# Seventeen Designs Against One Small Bacterial Protein

The target is the ABC-three component system middle component 7 from Eubacteriales, possibly a single domain of it. The binder is a minibinder of 68 residues. Every structure and every binding outcome below is computed; none has been confirmed by measurement.

Target sequence: MKIPSKVISYKESSFSKYSGMLQLLLQREYTPLSLYDELKEMFNGINDYLDALDGLYALRAIEFDEERGVLTYVKGNL

Starting binder sequence: MKKESLKERLERIRENMEKKIEKKVKNFAKTSNPKDVKKYYRFLIYLLELYLEILEEEELEEEEEEEQ

Structure prediction before any mutation:
């Protein structure tokens, strides 16, 4: 948990990152790499992005289609 | 003066990430059925392999910076 010292900097919060990822996944499917390419400016490197992906999966907000290699949004879980 | 080869660094990172994956999967298993747990494990392994692939590609291009 982080103590926010920049309350006005909402974009740097985990919620902002999740929102960006979900907004794109609502529109179409992405591979983990192609989604990163779209959003890399939001993240502090690939490790930060993969942590966010993990968080969304553990929350059951996204699924991963192993055969097609794509992430999909899970409607109704958030 | 160089400390680790690229191969040694990637292996160290893999070992550290596998330990983190094990912990995450154990926590996930507390509230999930075995089939979902297996799928989560495979997803995390997929992400690990992708991560290592990107790091290797970046290191071969110029960088040798390491992060745990």
């Amino acid at each position: 948990m982080k103590i926010p010292s920049k309350v006005i900097s909402y974009k740097e919060s985990s919620f902002s990152k999740y929102s960006g990822m979900l907004q794109l996944l609502l529109q179409r499917e992405y591979t983990p790499l192609s989604l990163y390419d779209e959003l890399k400016e939001m993240f502090n490197g690939i490790n930060d992005y993969l942590d966010a992906l993990d968080g969304l999966y553990a929350l059951r907000a996204i699924e991963f289609d192993e055969e097609r290699g794509v992430l999909t949004y899970v409607k109704g879980n958030l | 003066m160089k400390k680790e080869s690229l191969k040694e660094r990637l292996e160290r990172i893999r070992e550290n990430m596998e330990k983190k994956i094990e912990k995450k999967v154990k926590n996930f298993a507390k509230t999930s059925n075995p089939k979902d747990v297996k799928k989560y494990y495979r997803f995390l392994i997929y992400l690990l392999e992708l991560y290592l692939e990107i790091l290797e590609e970046e290191e071969l291009e110029e960088e040798e910076e390491e992060e745990q």

The starting design sits on the target mainly through its second helix, with help from the end of helix 1 and the loop between them. Along helix 2, the binder's F43 rests against the target's Y57, F64 and L71. Y46, L47 and L50 cover a greasy stretch around P32, L50 and L53, while Y51 and I54 reach I46. Charged and polar contacts ring this core: K24 with D54, D36 and S32 with R60, R42 with E66, and Y40 with D54.

Each design below changes three residues of the incumbent, the best design so far. A design predicted to bind better takes over as the incumbent; otherwise the incumbent stays.

## 1. D36E/F43H/Y46V

All three mutations are on helix 2. D36 forms a salt bridge with the target's R60, F43 lies against Y57, F64 and L71, and Y46 covers P32 and F64.

If the binder is given D36E/F43H/Y46V, it will likely bind the target far worse. The incumbent stays. The model no longer settles on a trustworthy placement, so there are no new contacts to read. D36E keeps the negative charge, so the likelier trouble is the greasy patch, where histidine is more polar than phenylalanine and valine is smaller than tyrosine.

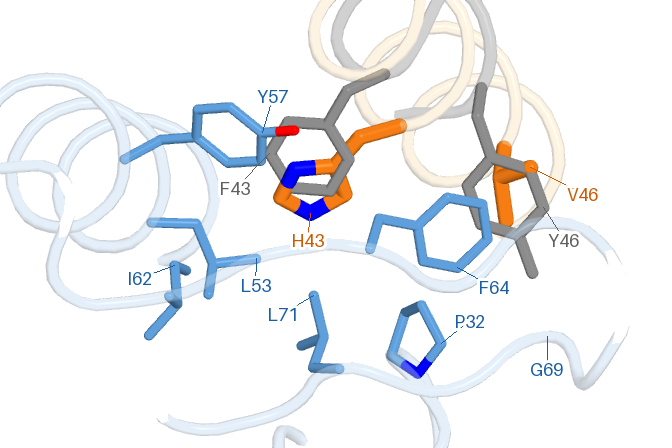
Close-up of F43H and Y46V near the target's P32, Y57, F64 and L71, with the old side chains in gray, the new ones in orange and the target's residues in blue. Dashes in these pictures mark polar contacts in a single prediction; the text goes by what most predictions agree on, which may be fewer bonds.

## 2. K38E/K39R/E53M

These positions are on helix 2 but at the margins. K39 only grazes the target's Y57 and E66, and neither K38 nor E53 has a lasting contact.

Binding verdict, K38E/K39R/E53M in the binder: predicted steady, about level with the incumbent, which stays. R39 grazes the same two residues, and E38 and M53 still touch nothing for long. Elsewhere F28 picks up R60 and L47 lets go of P32. Mutations this far from the main contacts probably have little to act on.

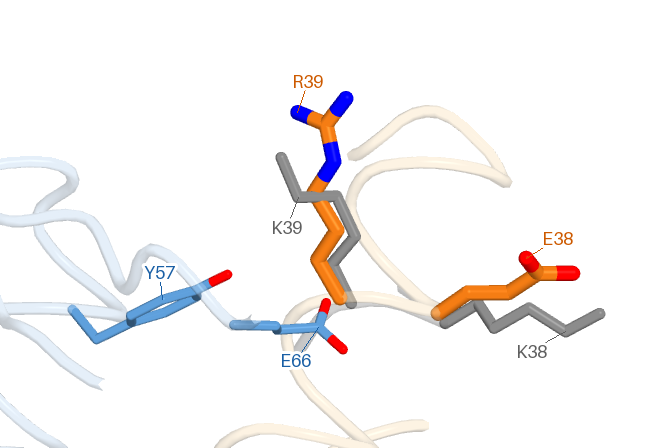
Close-up of K38E and K39R beside the target's Y57 and E66.

## 3. F28W/S32A/K39H

F28, near the end of helix 1, sits against the target's A58. S32, in the loop, hydrogen-bonds to R60. K39 brushes Y57 and E66.

Flag on F28W/S32A/K39H: possible affinity loss, as modelled. The incumbent stays. W28 actually reaches more of the target, touching Y57, A58 and R60, while H39 does no more than K39 did. A32 merely grazes R60, since alanine's side chain cannot hydrogen-bond. That lost bond may be part of the cost, though the three mutations came together.

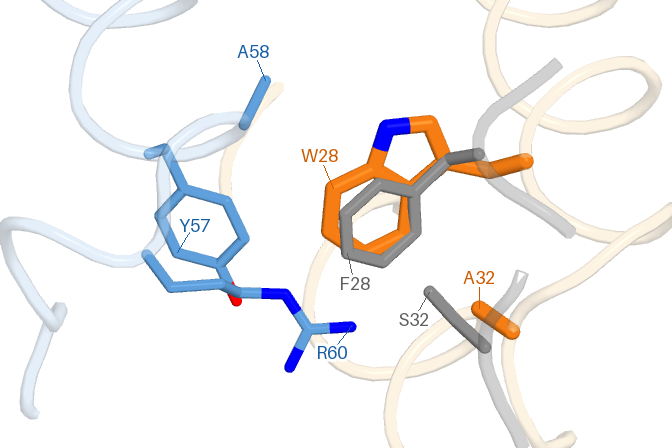
Close-up of F28W and S32A near the target's Y57, A58 and R60.

## 4. Y46L/L47V/I54H

Three helix 2 residues that face the target change here. Y46 covers P32 and F64, L47 touches P32, L50 and L53, and I54 rests on I46.

A change is made to the binder: Y46L/L47V/I54H. The predicted outcome for binding is a steep decline, and the incumbent stays. L46 keeps F64 but loses P32, V47 keeps only L50, and H54 has no lasting contact. Y51, itself unchanged, loses N47. Smaller or more polar side chains probably leave this greasy surface poorly covered.

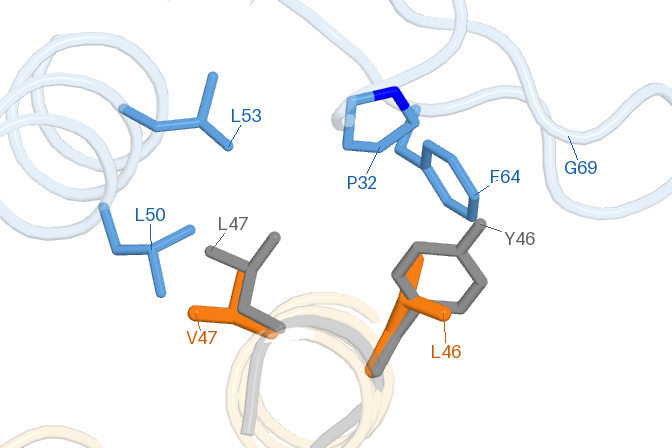
Close-up of Y46L and L47V near the target's P32, L50, L53 and F64.

## 5. K24I/F43E/L50W

K24, on helix 1, lies along the target's D54 and forms a salt bridge with it. On helix 2, F43 fills the space by Y57, F64 and L71, and L50 touches P32.

My guess is that K24I/F43E/L50W weakens binding greatly, going by the prediction. The incumbent stays. The docking itself becomes uncertain, which leaves no contacts to compare. Isoleucine cannot pair with D54's charge, and glutamate brings a charge into a greasy patch; either could hurt, and L50W's share is unknown.

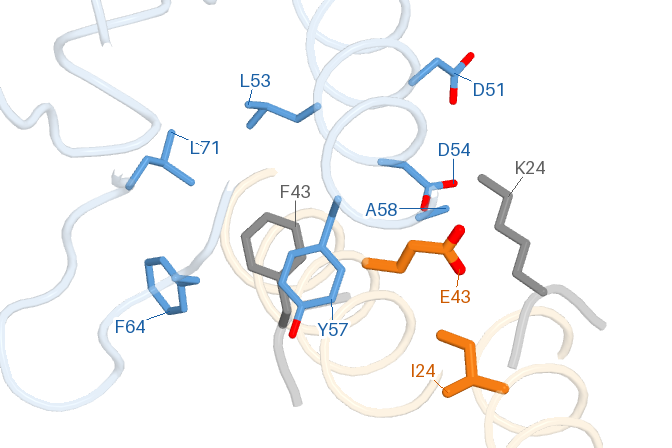
Close-up of K24I and F43E, laid onto the earlier design's pose, near the target's D54, Y57, F64 and L71.

## 6. F28A/F43W/I54M

F28 sits against A58 from helix 1. On helix 2, F43 touches Y57, F64 and L71, and I54 meets I46.

Given F28A/F43W/I54M, the binder will likely bind the target far worse. The incumbent stays. Oddly, several contacts grow: W43 keeps all of F43's and adds L53, M54 adds L33 and Y36, and K39 gains a salt bridge with E63. Against that, A28 has no lasting contact and L47 loses P32. The contacts alone don't explain so large a drop.

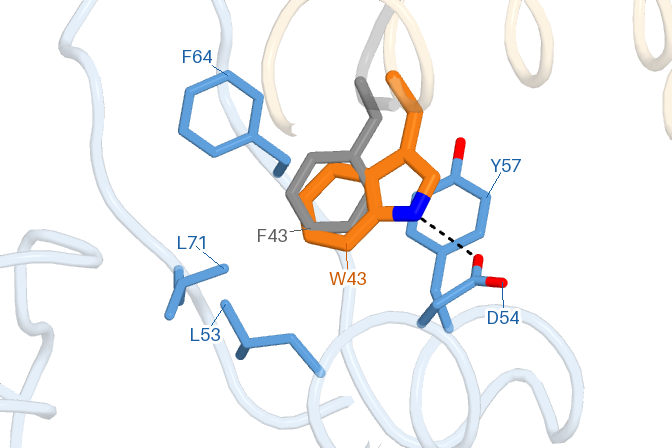
Close-up of F43W near the target's L53, Y57, F64 and L71.

## 7. S32N/Y51K/I54V

The loop's S32 hydrogen-bonds to R60. On helix 2, Y51 lies over I46, N47 and L50, and I54 rests on I46.

Binding verdict, S32N/Y51K/I54V in the binder: improved, by prediction. All three mutations are carried forward in the new incumbent. N32 keeps the bond to R60, V54 keeps I46, and L55 now reaches I46 too. K51 holds all three of Y51's contacts and adds a hydrogen bond to N47. That extra polar contact is a plausible contributor, but nothing here isolates it.

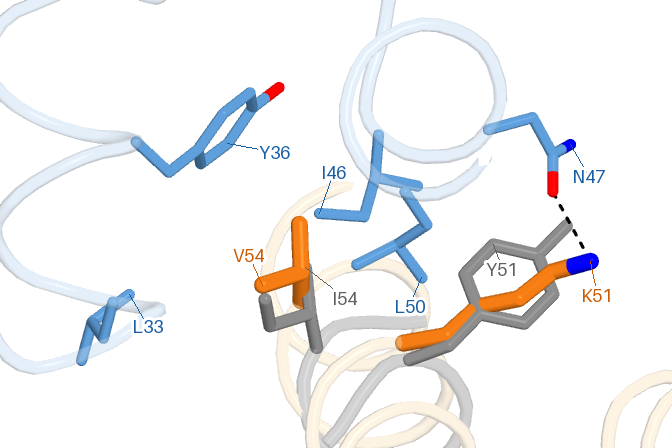
Close-up of Y51K and I54V near the target's I46, N47 and L50.

## 8. Y40W/F43V/Y46A

Three aromatic residues on helix 2 change. Y40 hydrogen-bonds to D54 and stacks up against Y57, F43 touches Y57, F64 and L71, and Y46 covers P32 and F64.

Flag on Y40W/F43V/Y46A: possible affinity loss, and a large one as computed. The incumbent stays. The model loses confidence in how the two proteins meet, so the new side chains' contacts are unknown. Valine and alanine are much smaller than the rings they replace, which probably leaves the greasy patch underfilled.

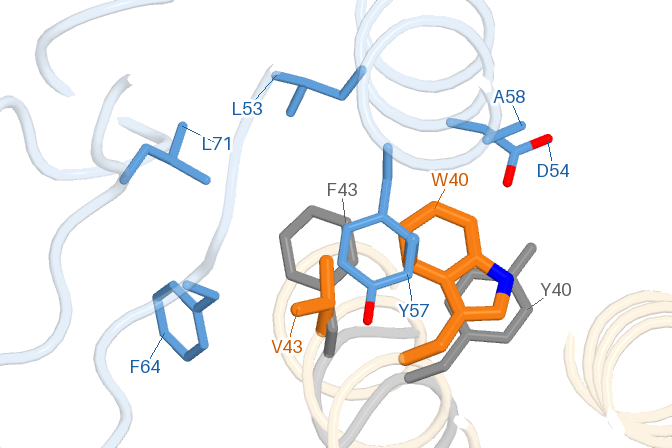
Close-up of Y40W and F43V near the target's D54, Y57, F64 and L71.

## 9. K24R/F28Y/L44F

In the incumbent, helix 1's K24 forms a salt bridge with D54, while F28 now only skims Y57 and R60. L44, on helix 2, just grazes D54.

A change is made to the binder: K24R/F28Y/L44F. The outcome for binding is predicted to be a large decline, and the incumbent stays. Yet R24 keeps the salt bridge, Y28 skims the same two residues, and F44 touches D54 more firmly. The listed contacts give no reason for the drop.

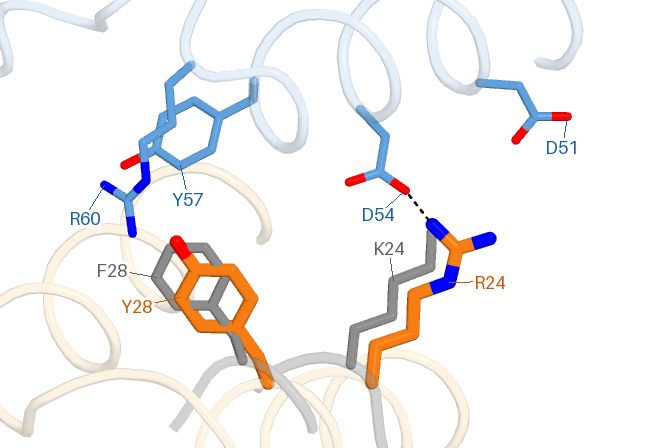
Close-up of K24R and F28Y near the target's D54, Y57 and R60.

## 10. N32E/Y40K/L50V

N32, in the loop, hydrogen-bonds to R60. Y40 bonds to D54 and rests on Y57, and L50 touches P32 and L33.

My guess is that N32E/Y40K/L50V weakens binding, in line with the prediction. The incumbent stays. K40 swaps the hydrogen bond for a salt bridge with D54 and keeps Y57, and V54 gains Y36. But E32 only grazes R60 despite its opposite charge, and V50 loses P32, perhaps because valine is shorter than leucine.

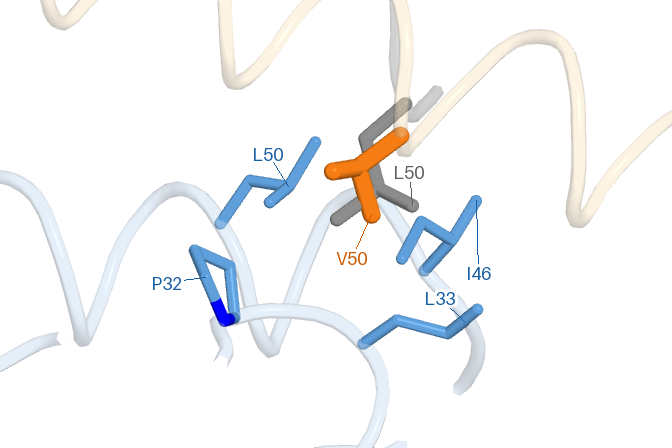
Close-up of L50V near the target's P32 and L33.

## 11. R42K/F43I/E58L

On helix 2, R42 lies along E66 and forms a salt bridge with it. Its neighbor F43 touches Y57, F64 and L71. E58, farther along, has no lasting contact.

If R42K/F43I/E58L goes into the binder, it will likely bind the target far worse. The incumbent stays. No dependable pose comes back from the model. Lysine keeps R42's positive charge, so the loss of the aromatic ring at position 43 is the likelier suspect, though not a proven one.

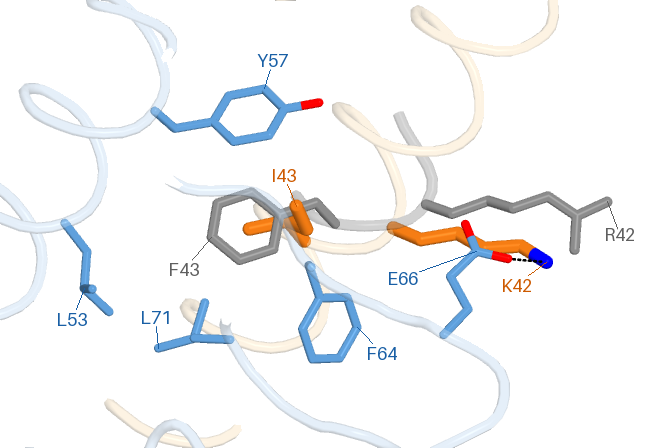
Close-up of R42K and F43I near the target's Y57, F64, E66 and L71.

## 12. S5E/K39R/I45L

S5 is on helix 1 and I45 on helix 2, and neither has a lasting contact with the target. K39 grazes Y57 and E66.

Binding verdict, S5E/K39R/I45L in the binder: improved, as modelled. All three mutations are carried forward in the new incumbent. The contacts at these positions don't change: R39 grazes the same pair, and E5 and L45 stay clear of the target. The gain may come from within the binder itself, but the contacts cannot show that.

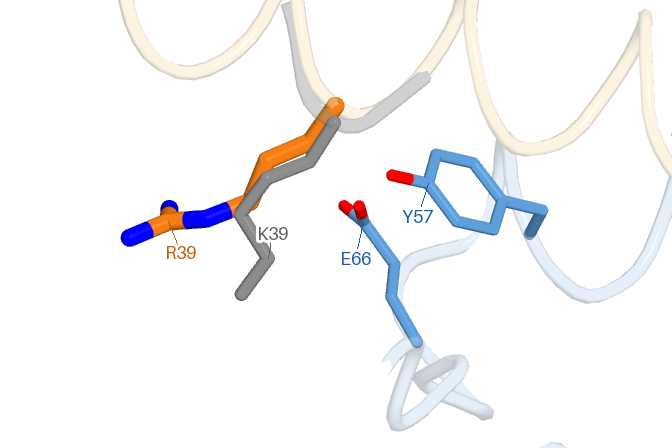
Close-up of K39R beside the target's Y57 and E66.

## 13. D36A/F43R/K51Q

D36 forms a salt bridge with R60, and F43 touches Y57, F64 and L71. K51 rests on I46 and L50 and hydrogen-bonds to N47.

Flag on D36A/F43R/K51Q: possible affinity loss, predicted to be large. The incumbent stays. The pose is no longer reliable enough to read. Alanine cannot pair with R60, and arginine puts a charge where the surroundings are greasy; both probably count against the design.

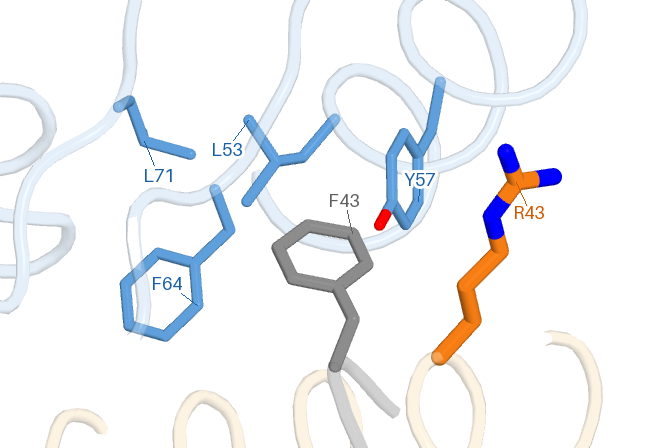
Close-up of F43R near the target's Y57, F64 and L71.

## 14. D36A/L44F/E58W

D36 again holds the salt bridge with R60. L44 grazes D54, and E58 grazes Y36. All three are on helix 2.

A change is made to the binder: D36A/L44F/E58W. The outcome for binding is a marked decline, by prediction, and the incumbent stays. The model cannot place this complex with confidence. F43 is untouched this time, so the missing charge opposite R60 is a reasonable suspect, alongside two bulky new rings.

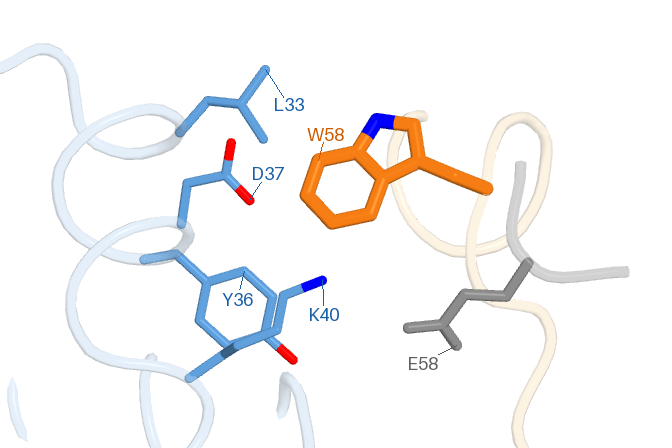
Close-up of E58W near the target's L33, Y36, D37 and K40.

## 15. F28A/F43N/L55Y

F28 skims Y57 and R60 from helix 1. On helix 2, F43 touches Y57, F64 and L71, and L55 rests on I46.

My guess is that F28A/F43N/L55Y weakens binding severely, as the model predicts. The incumbent stays. Once more the arrangement of the two proteins is uncertain. Asparagine is smaller and more polar than phenylalanine, a poor match for the greasy patch, though the other two mutations may add to the loss.

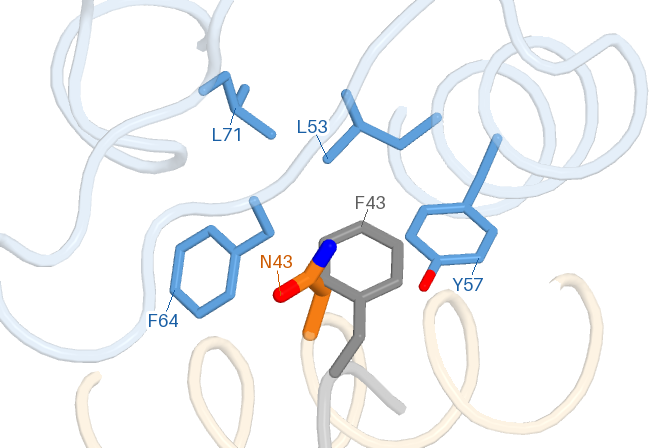
Close-up of F43N, laid onto the earlier design's pose, near the target's Y57, F64 and L71.

## 16. L44Q/L47Q/K51R

L44 grazes D54, L47 sits on L50 and L53, and K51 touches I46 and L50 and bonds to N47.

With L44Q/L47Q/K51R, the binder will likely bind the target far worse. The incumbent stays. The predicted complex is too uncertain to show what the new residues touch. Glutamine at 47 sets a polar group against two leucines, a probable cost. Arginine keeps K51's charge, so charge alone gives no reason to blame it.

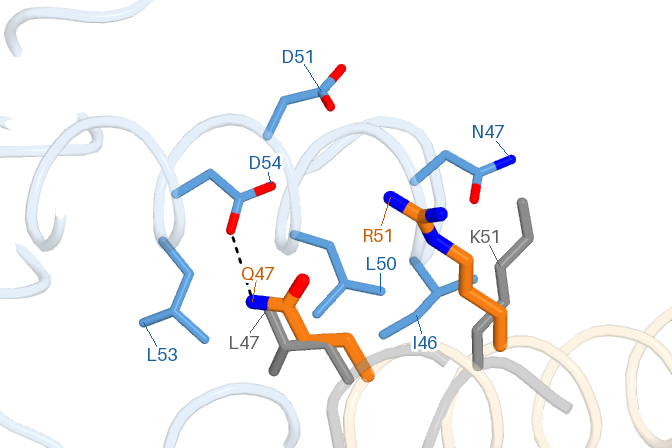
Close-up of L47Q and K51R near the target's I46, N47, L50 and L53.

## 17. L44K/K51F/L55I

L44 grazes D54, K51 rests on I46 and L50 with its bond to N47, and L55 touches I46.

Binding verdict, L44K/K51F/L55I in the binder: much worsened, by prediction. The incumbent stays. The model gives no firm pose here either. Phenylalanine's side chain cannot hydrogen-bond to N47, which may matter, but lysine at 44 and isoleucine at 55 changed at the same time.

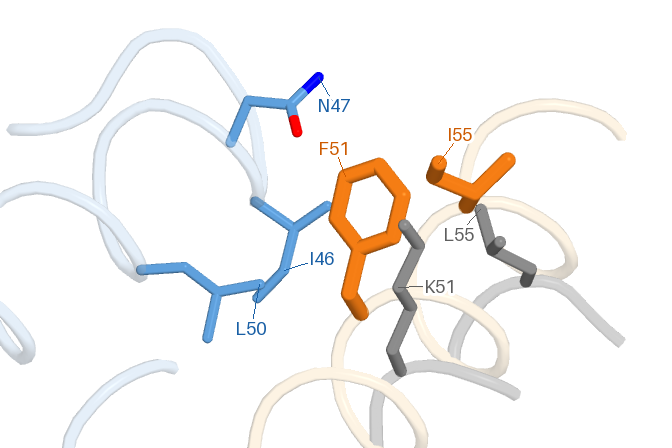
Close-up of K51F and L55I near the target's I46, N47 and L50.

## The final design

The best design is the one from trial 12. It differs from the start by S5E/S32N/K39R/I45L/Y51K/I54V and is predicted to bind far better.

Final binder sequence: MKKEELKERLERIRENMEKKIEKKVKNFAKTNNPKDVKRYYRFLLYLLELKLEVLEEEELEEEEEEEQ

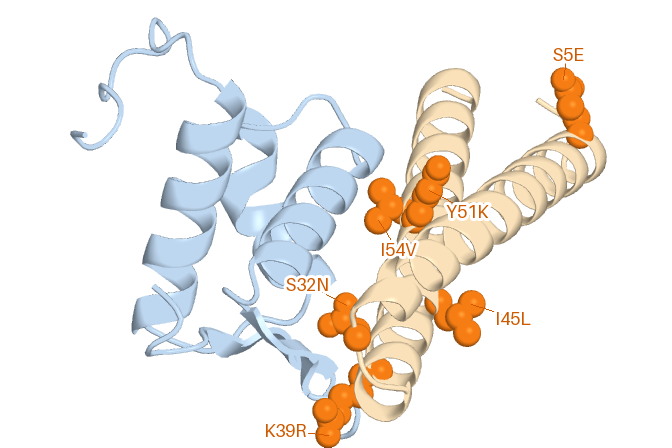
The whole final complex, with the target in pale blue, the binder in pale orange and the side chains that differ from the start as orange spheres.

## What this target wants from a binder

The predictions favor a greasy, well-filled center on helix 2. F43 is the clearest case: histidine, glutamate, tryptophan, valine, isoleucine, arginine and asparagine all came with large predicted losses, always alongside other mutations. Phenylalanine is the one to keep against Y57, F64 and L71. Y46 suits P32 and F64, and its smaller replacements fared badly in company. Leucine looks best at 47 and 50, facing the target's P32, L33, L50 and L53.

Around that center, charge should be matched. The predictions favor an acid at D36 facing R60, a base at K24 facing D54, and a base at R42 facing E66, where arginine is the safe choice. Matching charge isn't sufficient, though, since designs with K24R, D36E or R42K also lost ground. In the loop, a small polar residue such as asparagine suits R60 better than alanine or glutamate appear to. Y40 does double duty with D54 and Y57, and is best left alone.

Near the end of helix 2, lysine at 51 pairs a bond to N47 with cover over I46 and L50, while V54 and L55 add greasy contact with I46.

What to avoid is polar or undersized side chains in the center, and losing the partners of R60 and D54. Two cautions remain. More contact didn't always mean better predicted binding, as the design with F43W shows. And S5E/K39R/I45L helped without any visible change at those positions, so not every gain can be read from the interface.